Researcher: The target is a CheW-like domain-containing protein, possibly just one domain of it: MTTMVCFRAAGAAYCLPLQAARSVRTAADVIPLPDTAADVAGIIPGDPPLTVISPLNASGRHILVIEAQGQAFGLLVDRVTGLRRVDADDIRPAPKGQGRHRLVSGTIDADDGIVFVADPTALAGRL

The starting design is a 66-residue minibinder: DIKFKAKVAGKNANVDIYEEGGFLIIEIKLPVEDADDEFLSSFPEPRVFPTEEDAYVVLMIPLPPN

The predicted pose of the binder on its target:
Amino acid sequence: MTTMVCFRAAGAAYCLPLQAARSVRTAADVIPLPDTAADVAGIIPGDPPLTVISPLNASGRHILVIEAQGQAFGLLVDRVTGLRRVDADDIRPAPKGQGRHRLVSGTIDADDGIVFVADPTALAGRL
Amino acid sequence: DIKFKAKVAGKNANVDIYEEGGFLIIEIKLPVEDADDEFLSSFPEPRVFPTEEDAYVVLMIPLPPN
Repeated sequence: MTTMVCFRAAGAAYCLPLQAARSVRTAADVIPLPDTAADVAGIIPGDPPLTVISPLNASGRHILVIEAQGQAFGLLVDRVTGLRRVDADDIRPAPKGQGRHRLVSGTIDADDGIVFVADPTALAGRL
Repeated sequence: DIKFKAKVAGKNANVDIYEEGGFLIIEIKLPVEDADDEFLSSFPEPRVFPTEEDAYVVLMIPLPPN
């Protein structure tokens, strides 16, 4: 069993491991950085500043703070929806794909639809 | 794991305690409006996940290594 933080982005349901998730910030805290890498939305000021990425095309108000690969960063999401415990045997490996599929390691067939398992290490590669 | 309802720092909450990934996990679920700065100050290094109606306040306590 692995505890997952659940969220939504661009009409899709996602989760990622609780151990990689630190907190939730508001998108109102983000200072946009124009003319940056395609997935970088901006920064949240601090010491150190928190880089915020939006590779899932979210337009909502939550920033999920993730730690992976020795780095902390923010993931823009539409909203965080809760926690869910997931059996590893219920996770189907994601087929190799393009774009978004490189950020997803698997899927879960939940009663309320498909949930994509996001890979925190792959997300960190978009910084 | 152990599940119960209790007053935690003066607020009614659902508590779930379990072990995962080398941690003792204490998950405190309460109405989002009750998880204010005063409540959160009662805990060392809480991870806070607010949703629309509820907040999950999570404590991750390292267990001794094997």

How does it sit?

Modeller: All structures and binding effects here are predictions; none of these binders has been made or tested. On binder strand 4, F49 rests among target V5, L18, A21, R22, S23 and L64, while R47 hydrogen-bonds to the target backbone. On strand 2, Y18 and E20 hydrogen-bond to target T3. Binder E27 and Y56 lie against target L83, and binder D1 and D16 form salt bridges with target R85. This design is our reference until a mutant improves on it.

Researcher: What does F49V do?

Modeller: Predicted binding is much weaker. F49 spans a largely hydrophobic target patch, and with valine the binder has no reliable placement. Valine is also hydrophobic, but probably too short to fill that space.

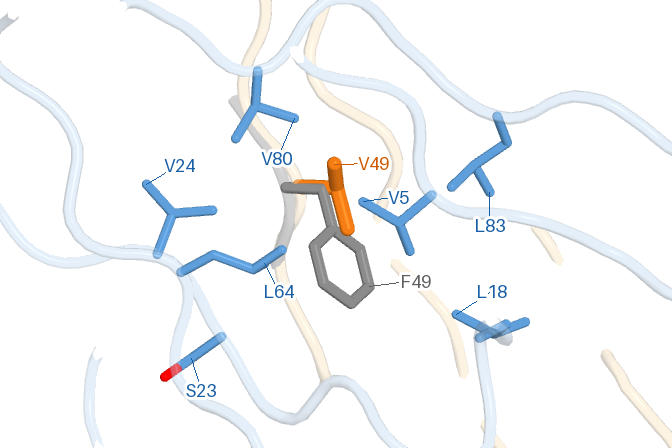
F49V laid onto the reference pose, with the old side chain gray, the new one orange and target residues, including V5, L18 and L64, blue. These views use one predicted model apiece and draw its polar contacts as dashes; some don't hold up in repeat predictions, and the text doesn't count them.

Researcher: And Y56R, on strand 5?

Modeller: It is predicted to be very damaging. The tyrosine covers target G82 and L83, whereas the mutant cannot be placed with confidence. Glycine leaves the backbone exposed, which may suit a flat ring better than a flexible, charged chain.

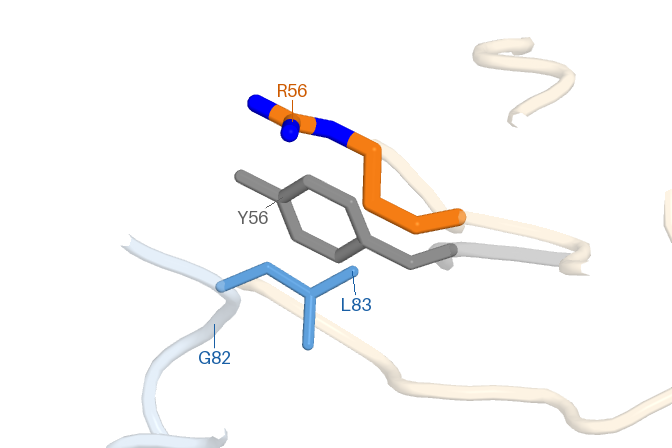
Y56R beside target G82 and L83.

Researcher: What about I25F+F49T?

Modeller: The pair is predicted to destabilize the complex greatly, leaving its arrangement uncertain. I25, on strand 3, only grazes target L18. Small, polar threonine seems a poor substitute for the F49 ring, though added bulk at 25 could also hurt.

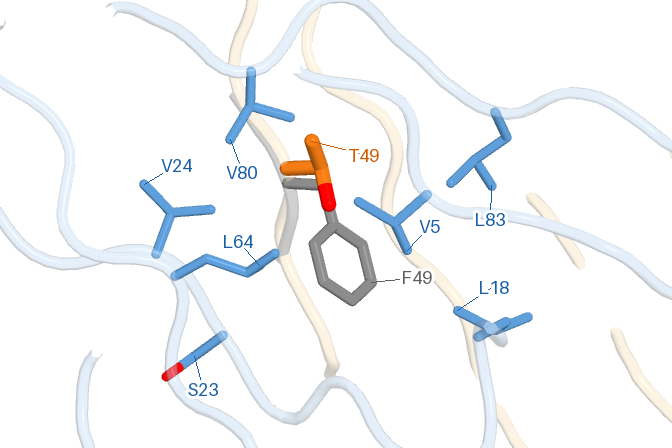
F49T laid onto the reference pose, near target V5, L18 and L64.

Researcher: How does Y18D+F49I fare?

Modeller: Predicted binding is far weaker, with no dependable pose. The mutant gives up a tyrosine that bonds to target T3 and leans on R85, and isoleucine probably cannot match phenylalanine's broad face. Either change could be responsible.

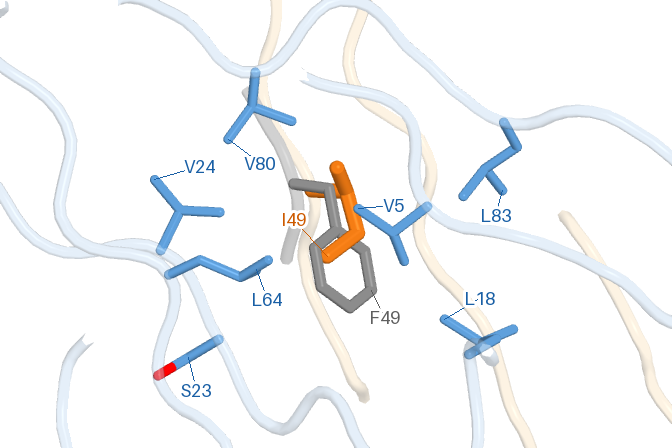
F49I near target V5, L18 and L64.

Researcher: And K3I+E20K?

Modeller: It is predicted to be tolerated, without gain, so the reference stays. Position 3, on strand 1, makes no lasting contact either way. K20 trades glutamate's hydrogen bonds to target T3 for bonds to T2 and the M1 backbone. Binder E27 shifts from target L83 to T3 and binder V58 reaches L18, while the D1 salt bridge and T51's contact with target V80 disappear. These exchanges may cancel out.

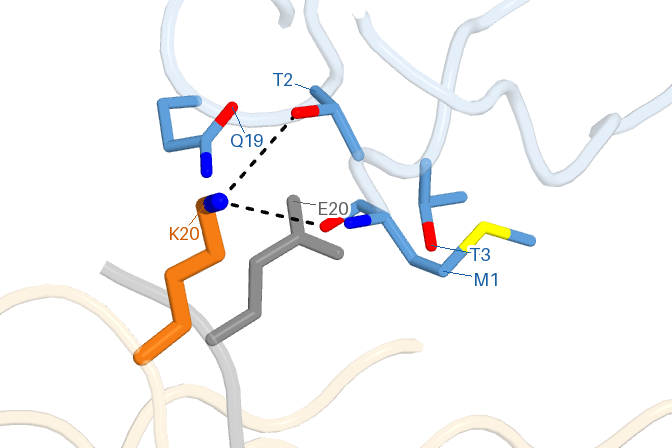
E20K with target M1, T2, T3 and Q19.

Researcher: What happens with E20Q+R47D?

Modeller: Predicted binding is weaker. Q20 keeps the bonds to target T3 and adds one to Q19. D47 still touches target R22 but loses arginine's bonds to the backbone of L18, Q19 and A21. That loss is the likelier cause, apparently outweighing the removal of a positive charge beside R22.

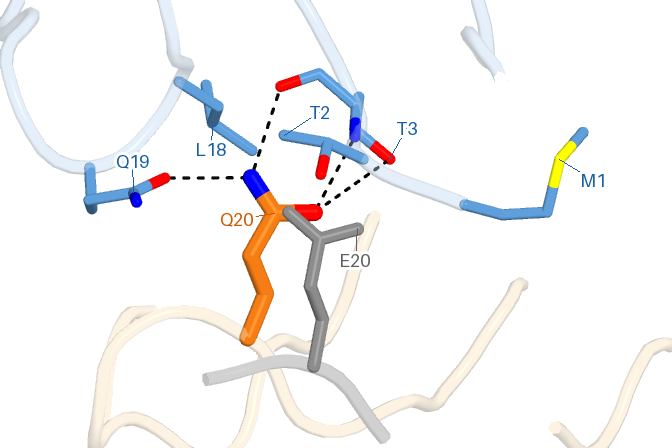
E20Q with target T2, T3 and Q19.

Researcher: What about A9G+E52D, both in loops?

Modeller: This pair is predicted to be advantageous and becomes the reference. E52 has no stable partner, but the shorter aspartate forms a salt bridge with target R79. That may explain the gain, although G9, which like alanine makes no steady contact, could act indirectly.

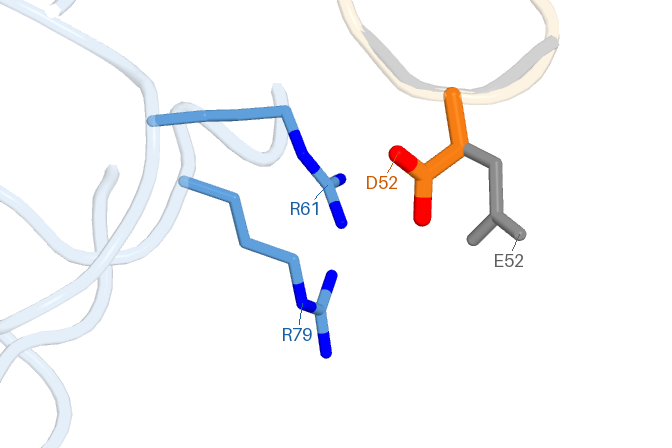
E52D with target R61 and R79.

Researcher: And F23Y, on strand 3?

Modeller: Predicted binding is essentially unchanged, so F23 stays. Either ring rests against target Q19, and the hydroxyl adds no hydrogen bond to the target. Binder M60 gains contact with target L18, without evident benefit.

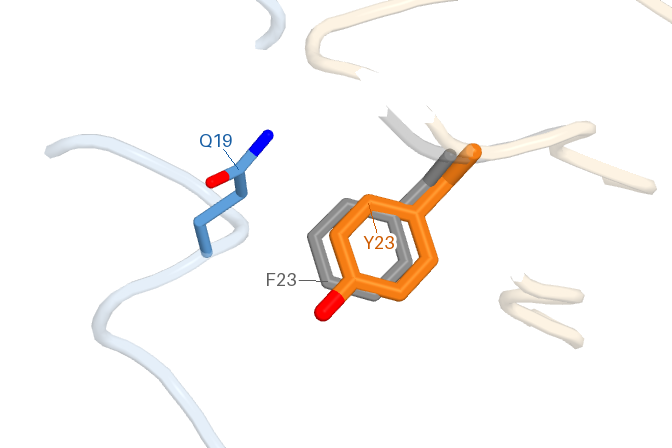
F23Y beside target Q19.

Researcher: What does R47Q+Y56F do?

Modeller: It is predicted to be strongly destabilizing. Q47 keeps only the backbone bond to target A21, and binder F49 loses touch with target S23. F56 still covers target G82 and L83, so the loss of arginine's long reach and hydrogen-bond donors is the main suspect, though the missing hydroxyl may matter too.

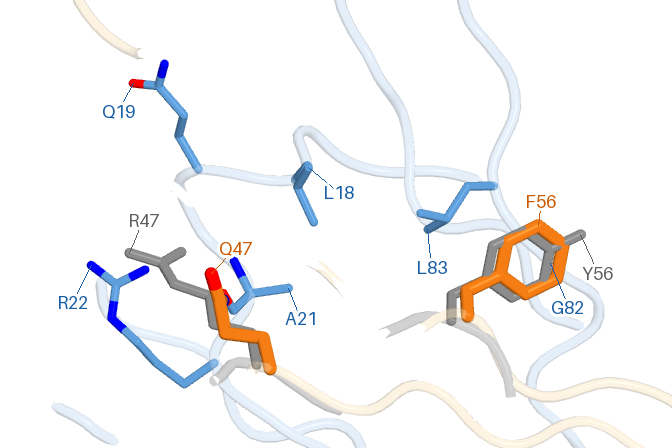
R47Q+Y56F with target L18, Q19, A21, R22, G82 and L83.

Researcher: And E20P+D52Y?

Modeller: Binding is predicted to be much weaker, and no convincing pose emerges. The side chains that bond to target T3 and R79 are both gone. Proline also lacks a backbone NH and may distort strand 2.

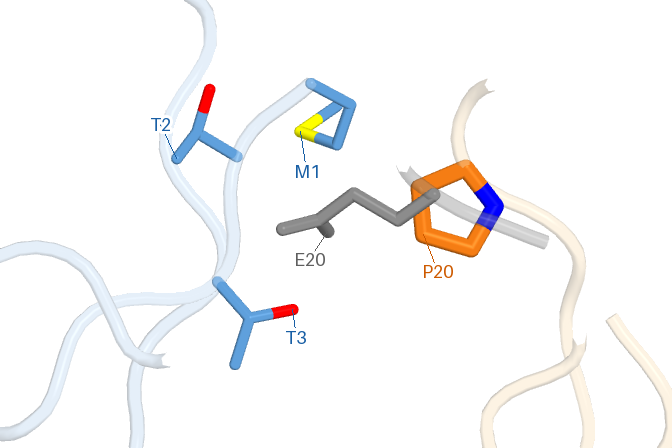
E20P near target M1, T2 and T3.

Researcher: How about E27V, on strand 3?

Modeller: Predicted binding is stronger, and V27 joins the reference. Both residues touch target L83, but valine offers that leucine a nonpolar neighbour and favors strands, either of which could help. Binder M60 also reaches target L18.

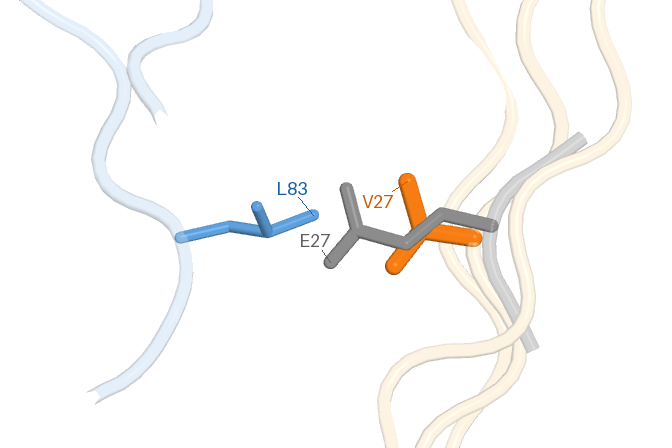
E27V beside target L83.

Researcher: What does D52W do?

Modeller: It is predicted to be damaging. In the current reference, D52 only brushes target R79, whereas tryptophan lies against it. The contacts do not explain this result.

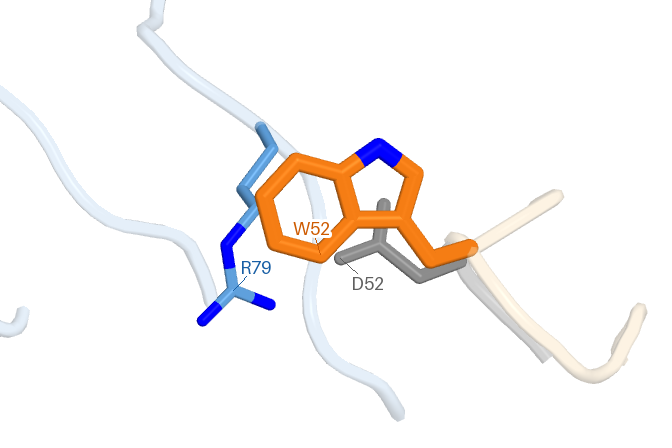
D52W beside target R79.

Researcher: And E20F+V48F?

Modeller: Together they are predicted to destabilize the complex severely, and the binder's position becomes uncertain. Phenylalanine cannot reproduce glutamate's hydrogen bonds to target T3. V48, on strand 4, skims target R22, S23 and V24, so a ring there might crowd that strand.

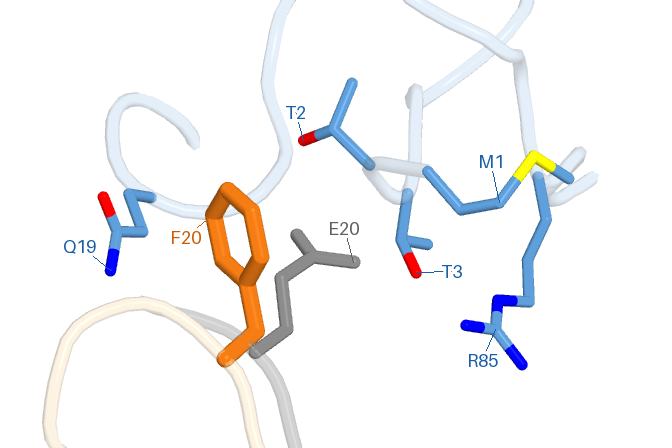
E20F near target T2, T3, Q19 and R85.

Researcher: What about F23N+P50E?

Modeller: These changes are predicted to be neutral and are not kept. N23 loses the ring's contact with target Q19, and E50, on strand 4, only glances off target V24, where proline sits against it. Binder V48 gains a backbone-to-backbone hydrogen bond with V24, perhaps compensating.

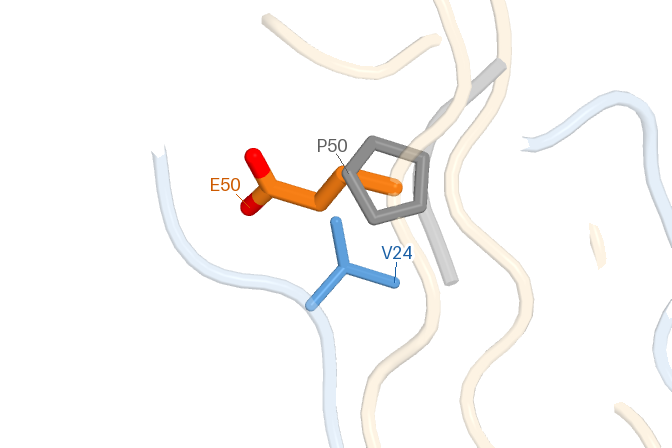
P50E beside target V24.

Researcher: How does F49G+D52L fare?

Modeller: Predicted binding is far weaker, with no trustworthy placement. D52 has little contact with target R79 to lose, so removing the whole side chain from the target's V5, L18 and L64 patch is the more plausible cause.

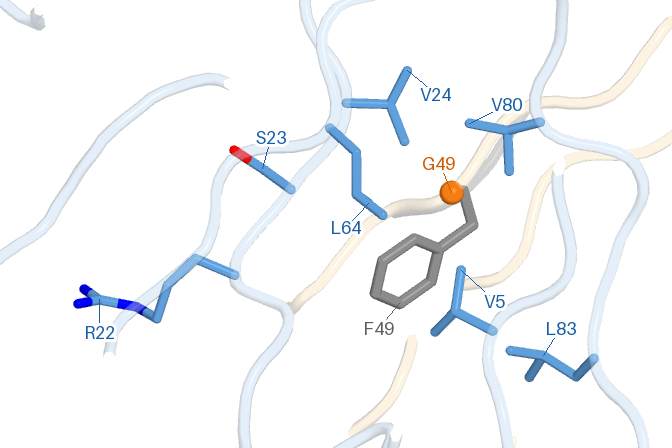
F49G near target V5, V24 and L64.

Researcher: And V8I+L40I?

Modeller: The pair is predicted to stabilize the complex and is carried forward. Position 8 is on strand 1 and position 40 in the helix, and neither steadily touches the target before or after. Contacts offer no explanation; an effect on the binder's own fold is possible.

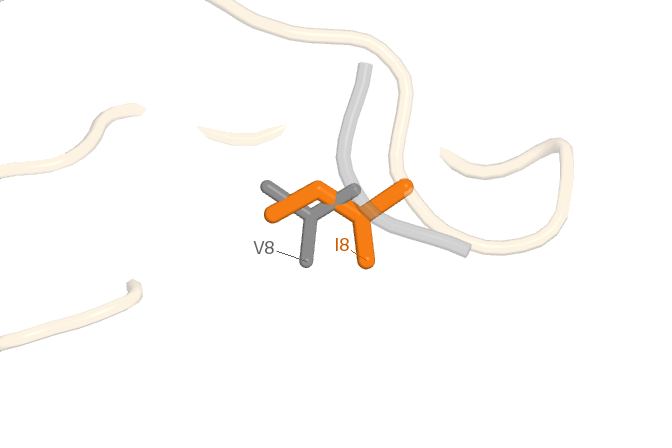
V8I, with no target residue close enough to draw.

Researcher: Which design is best overall?

Modeller: The one carrying V8I+A9G+E27V+L40I+E52D, with a confidently modelled interface and much stronger predicted binding than the start: DIKFKAKIGGKNANVDIYEEGGFLIIVIKLPVEDADDEFISSFPEPRVFPTDEDAYVVLMIPLPPN

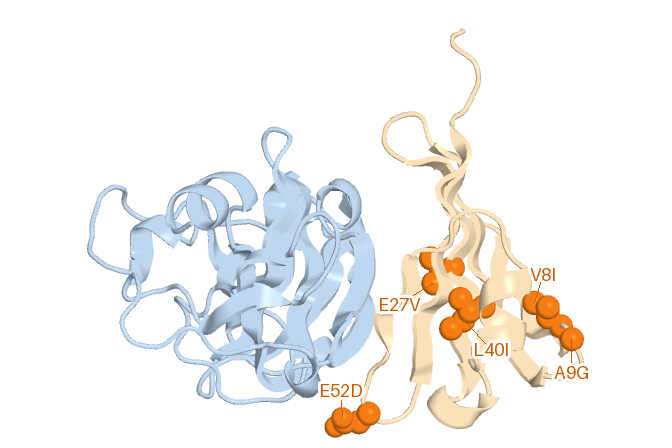
The final complex, with the target pale blue, the binder pale orange and side chains that differ from the start as orange spheres.

Researcher: What does this target want from a binder?

Modeller: The predictions favor phenylalanine at binder position 49, against target V5, L18 and L64; tyrosine at 56, over G82 and L83; and arginine at 47, bonding to the backbone of L18, Q19 and A21. The case for R47 rests on paired changes. They also favor nonpolar valine over glutamate at 27, beside target L83. In the best design, binder I25, V58 and M60 add hydrophobic cover around target L18.

Near target T2 and T3, they appear to favor hydrogen-bonding side chains such as Y18 and E20, though position 20 need not be acidic. Positions 23 and 50 allow some variation. A9G+E52D and V8I+L40I are favored as pairs, but the D52 salt bridge does not persist, so it is a doubtful anchor.

The predictions argue against smaller residues at 49, arginine at 56 and tryptophan at 52, and, less certainly, against shorter side chains at 47 and proline or phenylalanine at 20.